# Editing an antibody against base plate wedge protein 53

The target is base plate wedge protein 53 from Microbulbifer.

Target sequence: MDEDFAPRESDLSQTYREGDVTVQIDIYEDGEGGWLLEIVDENNNSTVWEDSFDTEQEALDEALDALREEGIAAFVGPVQEADEHW

Starting antibody Fv, numbered sequentially along each chain: VH: QVQLVESGGGVVRPGRSLRLSCAASGFTFSDYRMNWVRQAPGKGLEWVAYIRTRKKLKYYRDSVKGRFTISRDDSKNTLYLQMNSLRTEDTAVYYCARMINLRRGKYRLLTGLDVWGLGTTVTVSS VL: DIVMTQSPLSLSVTPGEPASISCRSSQSPVGIYGRNNADWYLQKPGHSPQLLIYLNSNRFSGVPDRFSGSGSGTEYTLKISRVEAEDVGVYYCMQGTIFSRTFGQGTKLEIK

The two are predicted to dock like this:
């Protein structure tokens, strides 16, 4: 019962390049039979899909579709910081 | 006004149970990942658990797995922590904390805890 | 799991002088999946924690520009260019992954 969750990374996780810019597509088990997806830039900024996927191939397909549709630059760098008062 | 208010703390003996609640207001609760963080008297912060949105996937620190259950009721804007088999080392102030919701289009950035409640005190003593 | 080790654990600073706090993360042997970013929090006396810096170097909205963060890999630093009386409290680094969060032990900052 007291099993430590140690998520396995998918063999489909991979580096994606466009020009001289690279990101990492990371796919992990979610602990409940599905797969989580994130895209990580060279400075460790992580873009995370909220929903998990039924299969690791579906997660990879979504990552590639998103990169093609929006371009790699959409996944690089931090989000613009809001100028809010404390 | 964005606000988180914890309740349900108390003094209990080891082996007993407590349920903490965190009432959220001033924001769309169902859009935010939520955390419990605790602080033992005179000690530092210790992450306990968090819960994601939608499928409500749950993750825990190792020392509470199997004893604590995090949950949320989005219709009541409320986060919960069910604490079973309490131990003296669980004595702490328990904070509810909201994970910052930075978005890039339909995606989210993985980041920190921007709103904290005032905490509720749990004392486990024999 | 990740272990976050802060140093120093306390420091006493003359108002107007700089302060520097460091944090080092351990590497997970399995399943961390590449996230070596840190957040910084301040807990003022009698208050709940508040976010200062996220993702190593981004100041949260409303945080004064005398606070700055840096780092990469497993080493992270919070700097206060000129400490003020309102900066008193305990500072925590925190590293998160898609699965978990880990705080450092805290650094108590006092005015001397």
């Amino acid at each position: 019962m007291d099993e430590d969750f140690a998520p396995r990374e998918s063999d489909l996780s991979q580096t994606y390049r466009e020009g001289d810019v690279t990101v990492q597509i990371d796919i992990y088990e979610d602990g409940e039979g599905g797969w989580l997806l994130e895209i990580v830039d060279e400075n460790n900024n992580s873009t995370v899909w909220e929903d998990s996927f039924d299969t690791e191939q579906e997660a990879l397909d979504e990552a590639l579709d998103a990169l093609r549709e929006e371009g790699i630059a959409a996944f690089v760098g931090p989000v613009q910081e809001a100028d809010e008062h404390w | 006004q964005v606000q988180l208010v914890e309740s349900g703390g108390g003094v209990v003996r080891p082996g007993r149970s407590l349920r903490l609640s965190c009432a959220a207001s001033g924001f769309t609760f169902s859009d935010y990942r939520m955390n419990w963080v605790r602080q033992a008297p005179g000690k530092g912060l210790e992450w306990v658990a968090y819960i994601r949105t939608r499928k409500k996937l749950k993750y825990y620190r190792d020392s509470v797995k199997g004893r604590f259950t995090i949950s949320r009721d989005d219709s009541k804007n409320t986060l919960y922590l069910q604490m079973n088999s309490l131990r003296t080392e669980d004595t702490a102030v328990y904070y509810c904390a909201r994970m910052i919701n930075l978005r890039r289009g339909k995606y989210r950035l993985l980041t920190g805890l921007d709103v904290w409640g005032l905490g509720t005190t749990v004392t486990v003593s024999s | 799991d990740i272990v976050m080790t802060q140093s120093p654990l306390s420091l006493s600073v003359t108002p107007g002088e700089p302060a520097s706090i460091s944090c080092r993360s351990s590497q997970s042997p399995v399943g961390i999946y590449g996230r070596n970013n840190a957040d910084w929090y301040l807990q003022k006396p009698g208050h709940s924690p508040q976010l200062l810096i996220y993702l190593n170097s981004n100041r949260f909205s409303g945080v004064p520009d005398r606070f700055s963060g840096s780092g990469s890999g497993t080493e992270y630093t919070l700097k206060i260019s000129r400490v003020e009386a309102e900066d008193v409290g305990v500072y925590y680094c925190m590293q998160g992954t898609i699965f978990s969060r880990t705080f450092g032990q805290g650094t108590k900052l006092e005015i001397k």

All structures and outcomes here are computed predictions, and none has been measured in the lab.

## Mutant 1

If we swap in light F60→H, does the binder hold the target any differently?

Prediction: Not really; it holds about as before.

In CDR-L2, the phenylalanine only grazes target E81, whereas histidine rests against it and forms a hydrogen bond. The binder also shifts, separating heavy K106 from target E62 and heavy Y107 from target E70. Gains and losses may cancel, and the starting design stays.

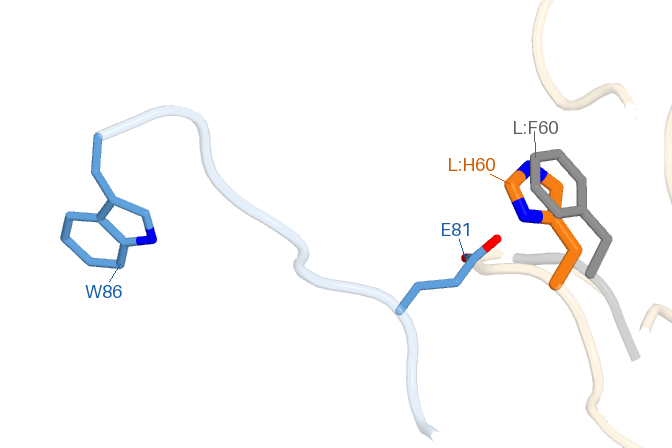
Light F60→H near target E81 and W86, with the old side chain in gray, the new one in orange and target residues in blue. Here and below, any dashes link polar atoms that lie close in one sampled model; only those that persist from model to model count as bonds in the text.

## Mutant 2

Will heavy R104→T, light R35→Y and light S61→D let the binder engage more strongly?

Prediction: No, less strongly.

Before editing, heavy R104 hydrogen-bonds to target T47 and the A74 backbone, light R35 forms salt bridges with target D26 and E38, and light S61 hardly reaches target E81. Removing arginines from this acidic surface could be costly, but the mutant cannot be placed reliably, so the cause is uncertain.

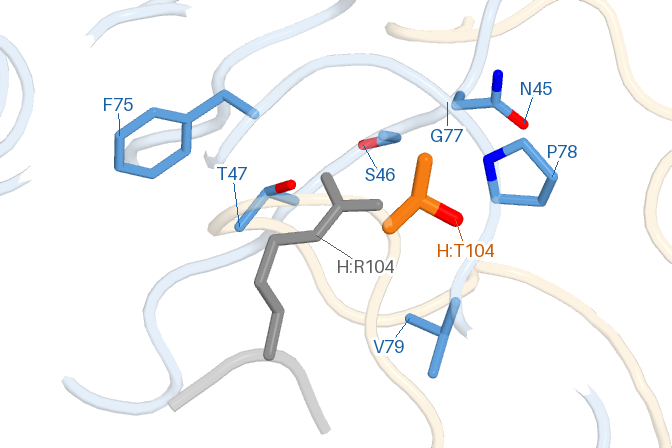
Heavy R104→T, laid onto the earlier design's pose, near target T47, F75 and V79.

## Mutant 3

Heavy L57→H, light R35→N and light S61→L: good idea or bad idea for binding?

Prediction: Bad idea; modelled binding drops.

The edits remove a leucine lying against target D30 and E32, the arginine paired with target D26 and E38, and a peripheral serine. Lost charge is again a suspect, though there is no dependable structure to show what the replacements do.

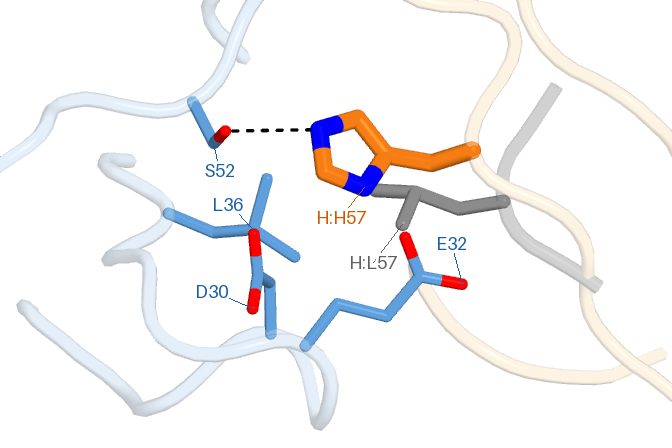
Heavy L57→H near target D30, E32, L36 and S52.

## Mutant 4

Suppose we swap in heavy T53→K, light I98→R and light F99→Y. Is that an upgrade?

Prediction: No, a downgrade.

Heavy T53 hydrogen-bonds to target E50. In CDR-L3, light I98 and F99 both touch target L36, and the phenylalanine also meets target F5, P7 and Y28. Charge and polarity may suit that greasy patch poorly, but the new pose is uncertain and no single edit can be blamed.

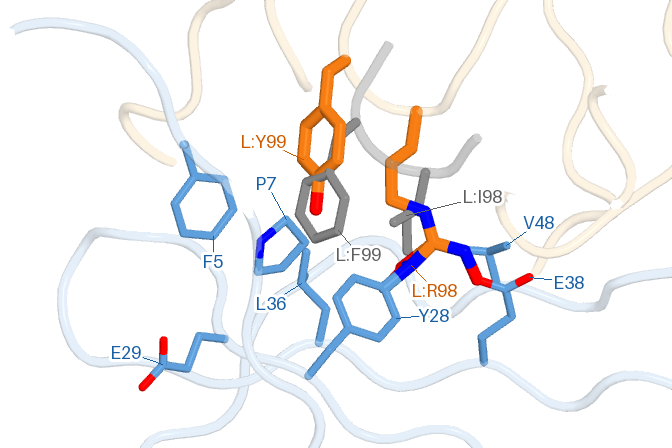
Light F99→Y and I98→R among target F5, P7, Y28 and L36.

## Mutant 5

Where does the mutant with heavy K56→G, Y107→R and R108→N land relative to the best design so far?

Prediction: Above it, and all three edits carry forward.

In CDR-H3, heavy R107 keeps the tyrosine's packing against target T47, W49 and F75, and replaces its hydrogen bond to target E70 with a salt bridge. Arginine plausibly fits because its long stem can lie along aromatic rings while its tip reaches the acid.

Heavy N108 retains backbone pairing with target V48 but trades a salt bridge to E50 for a hydrogen bond. Heavy position 56 makes no lasting contact either way. Nearby, heavy K106 gains a backbone bond to target E50 and loses its bridge to E62. The credit belongs to the edits as a group.

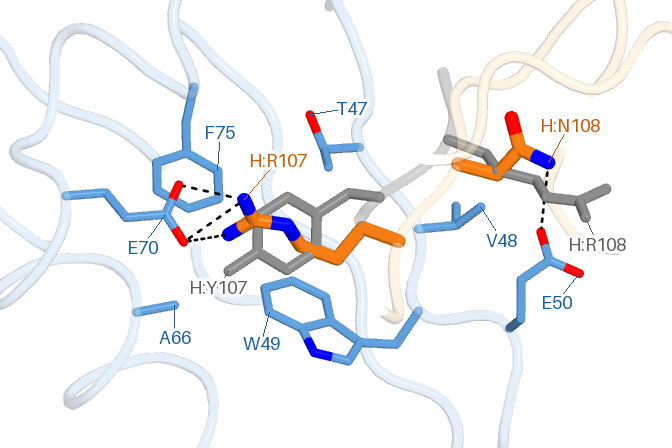
Heavy Y107→R and R108→N beside target V48, W49, E50, E70 and F75.

## Mutant 6

What does heavy R107→W do to binding?

Prediction: Binding becomes weaker, so the arginine stays.

Tryptophan gives up the salt bridge to target E70 and the packing against T47, W49 and F75. In a shifted pose, it lies against target E50 and pairs its backbone with V48. A bulky neutral ring appears to be a poor substitute for a flexible, charged chain.

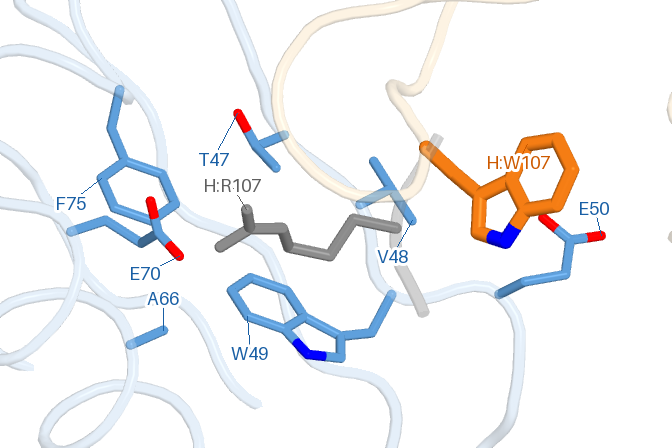
Heavy R107→W near target V48, W49, E50 and E70.

## Mutant 7

With heavy Y59→R, does the binder's hold change?

Prediction: Yes, it holds far less well.

This CDR-H2 tyrosine hydrogen-bonds to the backbone of target D30. With arginine, no trustworthy pose emerges. The rigid ring may position that bond in a way a flexible side chain cannot, even one whose charge complements the nearby acids.

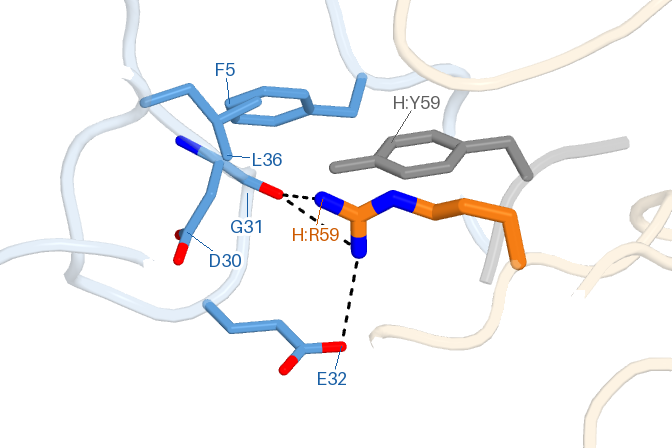
Heavy Y59→R near target F5, D30 and E32.

## Mutant 8

Will heavy R33→W make the binder engage the target more strongly?

Prediction: Yes, more strongly, and the edit is kept.

The CDR-H1 arginine forms a salt bridge with target E50. Tryptophan hydrogen-bonds to that same acid and packs against both it and target V48, so added nonpolar contact may outweigh the lost charge. The pose moves too: heavy T53, R54 and K55 gain contacts around target E50 and D51, while heavy L57 leaves target D30 and E32.

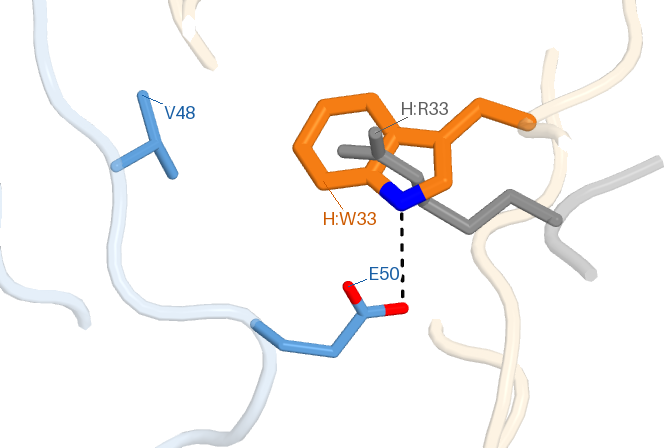
Heavy R33→W beside target V48 and E50.

## Mutant 9

Where does heavy N108→R land against the best design so far?

Prediction: Above it, so the starting arginine returns.

Both residues pair their backbone with target V48, but arginine adds a salt bridge to E50, a likely source of the gain. As the binder resettles, heavy L57 regains target D30 and E32, and heavy W33 lets go of target E50. The asparagine arrived in a successful group of edits, a reminder that such a group can contain a member worth undoing.

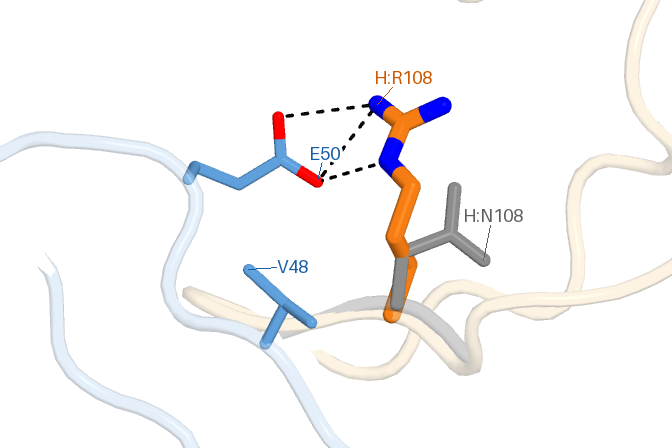
Heavy N108→R beside target V48 and E50.

## Mutant 10

Suppose heavy R108→T goes in. Would that be an upgrade?

Prediction: No, it is a step down.

Threonine preserves the backbone bond to target V48 but has no charge to pair with E50. Heavy L57 also slips off target D30 and E32. Like the asparagine comparison, this suggests that the arginine side chain adds something beyond backbone pairing.

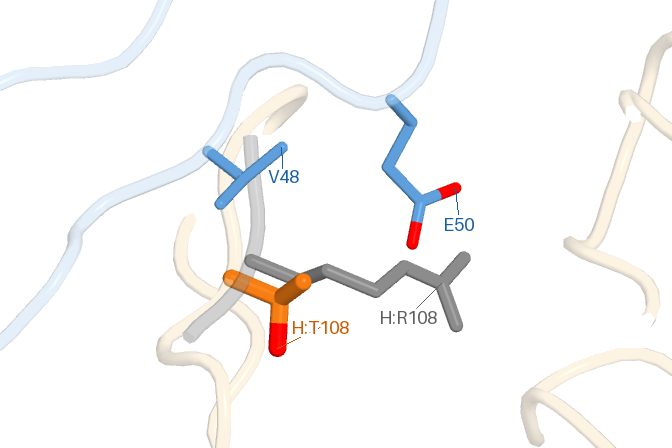
Heavy R108→T beside target V48 and E50.

## Mutant 11

Are heavy R107→W, heavy R108→M and light F99→L a good or bad idea together?

Prediction: A bad one; expected binding falls sharply.

The salt bridges from these arginines to target E70 and E50 disappear, although tryptophan packs broadly around W49 and F75 and methionine keeps the backbone bond to V48. Light L99 still reaches target P7 but misses Y28 and L36, and the pose shifts. Losses of charge and packing probably add up.

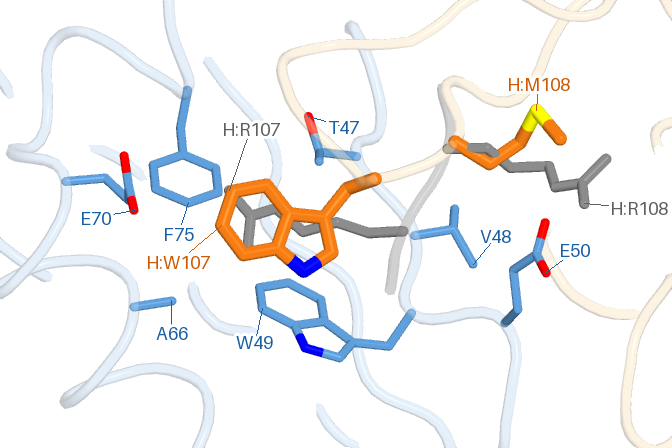
Heavy R107→W and R108→M near target W49, E50, E70 and F75.

## Mutant 12

What consequence does heavy R52→F have for binding?

Prediction: Binding weakens.

From CDR-H2, the arginine hydrogen-bonds to the backbone of target W49 and E50. Phenylalanine's ring cannot donate such bonds and only skims target L36 and E50. New packing elsewhere apparently fails to compensate.

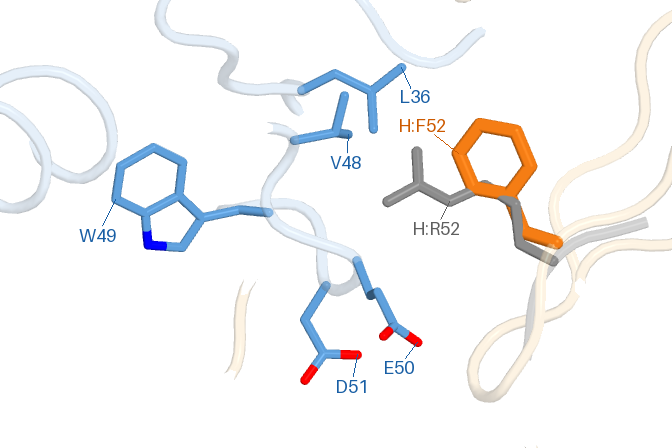
Heavy R52→F near target L36, W49 and E50.

## Mutant 13

Does the binder hold on any differently with light V30→L?

Prediction: Not really, and the valine stays.

Neither side chain at this CDR-L1 position touches the target consistently, which may be why the extra carbon matters little. Heavy K55 loses its bond to target S52 and heavy L110 its packing against target V48, without evident cost.

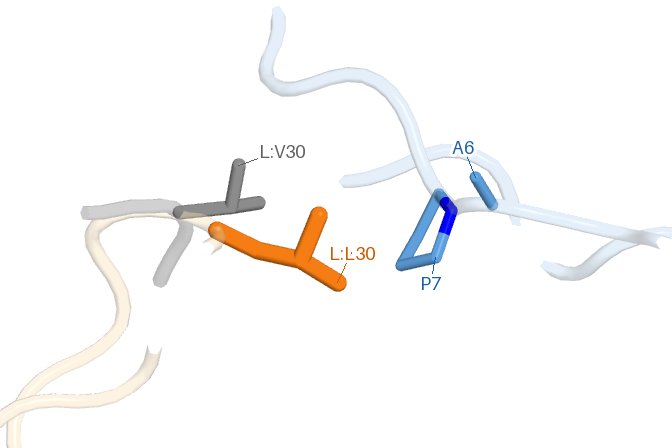
Light V30→L near target A6 and P7.

## Mutant 14

Will light F99→Y on its own strengthen the binder's engagement?

Prediction: No, it engages less strongly.

Phenylalanine nestles against target P7, Y28 and L36. Tyrosine loses target Y28 while gaining F5 and a hydrogen bond to the E29 backbone. Accommodating the hydroxyl may pull the ring from a better seat, and burying a polar group costs it contact with water, which a new bond does not always repay.

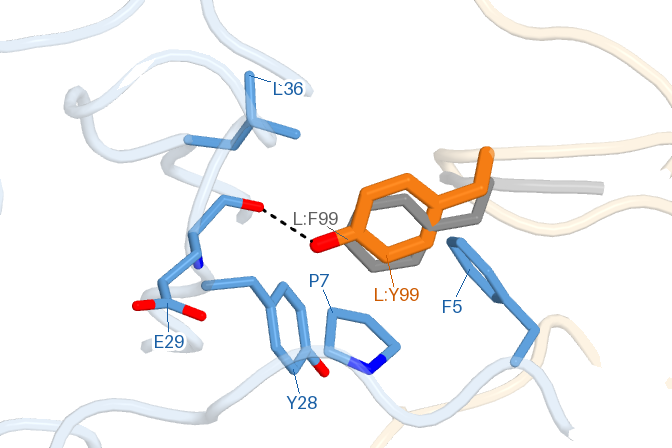
Light F99→Y among target F5, P7, Y28, E29 and L36.

## Mutant 15

Heavy L57→E, light R35→I and light N37→S: good or bad for binding?

Prediction: Neither; binding holds steady, and none is kept.

Glutamate replaces packing against target D30 and E32 with a like charge close to D30. Light S37 exchanges a hydrogen bond to target N45 for backbone pairing with N44. Light R35 by now only brushes target V40 and N44, as does isoleucine. New light-chain hydrogen bonds may offset the repulsion.

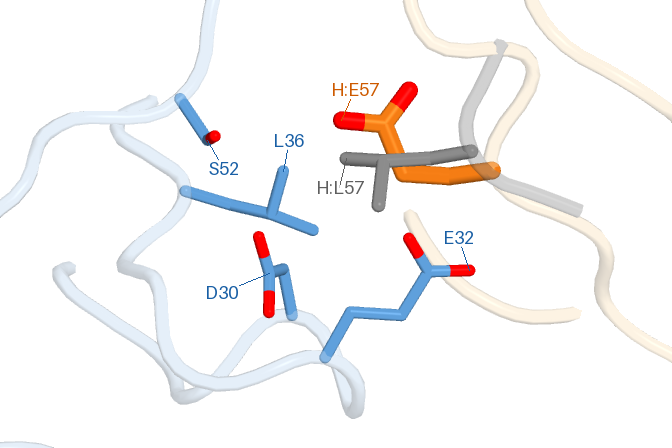
Heavy L57→E near target D30 and E32.

## Mutant 16

Would swapping in light L55→N be an upgrade?

Prediction: No, more of a wash, so the leucine remains.

This CDR-L2 leucine sits at the fringe of target N45 and P78. Asparagine settles against target V79, while heavy R52 loses its bond to the target E50 backbone. These small changes seem to balance.

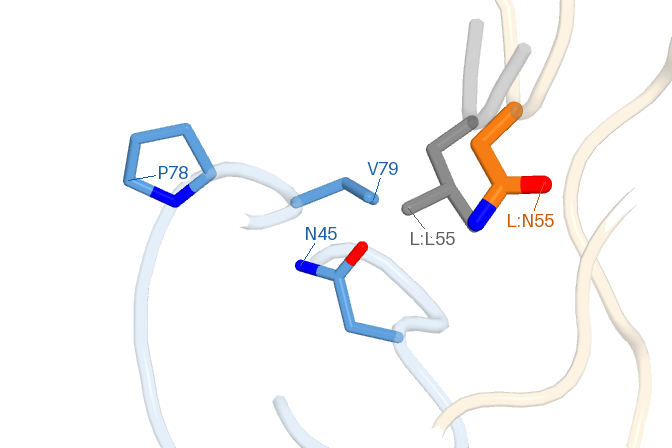
Light L55→N near target N45, P78 and V79.

## Mutant 17

Where do heavy R54→L, heavy K106→I and light N37→F together land relative to the best design so far?

Prediction: Far below it.

Heavy L54 trades a salt bridge with target D51 for packing against E50. Heavy I106 keeps its backbone bond to target E50 and touches W49, but loses the bridge to E62. Light F37 gives up the hydrogen bond to target N45 and scarcely meets N44. The pose shifts, and replacing polar partners with greasy ones is the likely collective cost.

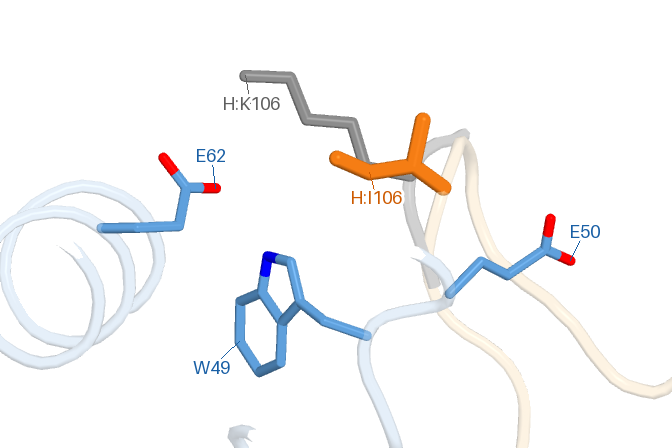
Heavy K106→I near target W49, E50 and E62.

## Mutant 18

What effect do heavy R108→S, heavy L109→M and light I98→L have on binding?

Prediction: It becomes weaker.

Serine keeps the backbone bond to target V48 but drops the E50 salt bridge. Methionine touches target V79 in place of T47 and P78, and neighbouring heavy L110 loses its backbone pairing with target S46. Light L98 matches isoleucine's contacts with target Y28, L36, E38 and V48. The heavy-chain edits look more responsible, though neither is isolated here.

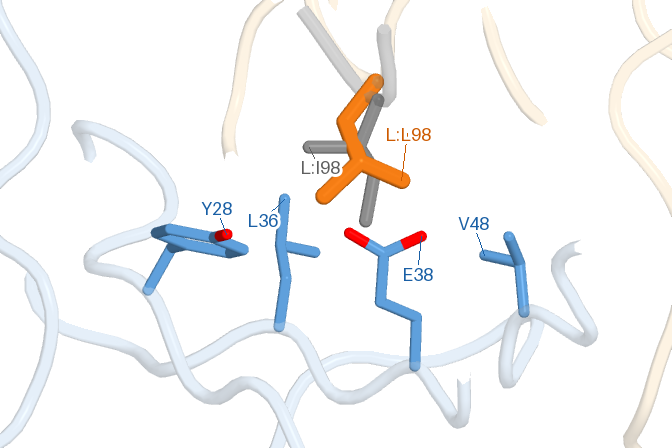
Light I98→L among target Y28, L36, E38 and V48.

## What the target wants

The best design overall is mutant 9, predicted to bind far better than the start. It differs by heavy R33→W, K56→G and Y107→R.

Final sequence: VH: QVQLVESGGGVVRPGRSLRLSCAASGFTFSDYWMNWVRQAPGKGLEWVAYIRTRKGLKYYRDSVKGRFTISRDDSKNTLYLQMNSLRTEDTAVYYCARMINLRRGKRRLLTGLDVWGLGTTVTVSS VL: DIVMTQSPLSLSVTPGEPASISCRSSQSPVGIYGRNNADWYLQKPGHSPQLLIYLNSNRFSGVPDRFSGSGSGTEYTLKISRVEAEDVGVYYCMQGTIFSRTFGQGTKLEIK

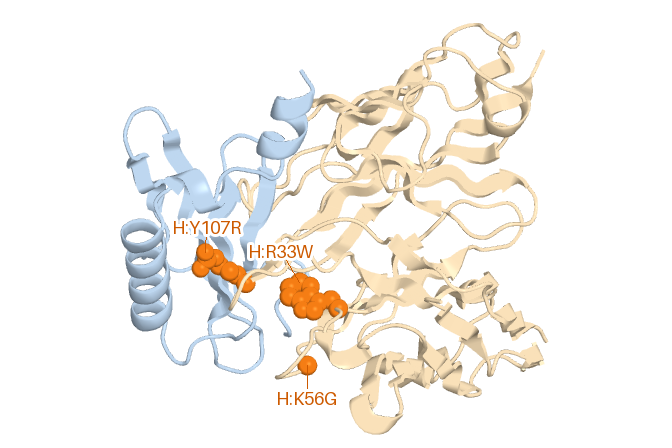
The whole final complex, with the target in pale blue, the binder in pale orange and side chains that differ from the start as orange spheres.

The predictions favor a CDR-H3 that pairs its backbone with target S46, V48 and E50 and presents positive charges to the surrounding acids. Arginine is preferred at heavy 107, where it lies against target W49 and F75 and reaches E70, and at heavy 108, opposite target E50. Heavy R54 and K106 appear useful against target D51 and E62, though they are only tested within a group.

Elsewhere, the predictions favor specific shapes and hydrogen bonds: heavy R52 and Y59 bonding to the target backbone, tryptophan at heavy 33 against target V48, and phenylalanine at light 99 against target P7, Y28 and L36. Light positions 30, 55 and 60 tolerate the edits tried without benefiting.

The changes to avoid are removing the central salt bridges from CDR-H3, replacing the side chains that bond to the target backbone from CDR-H2, and adding a hydroxyl at light 99. Acidic as this target is, positive charge needs the right position: at heavy 33 and 59, the aromatic residue is predicted to bind better than arginine.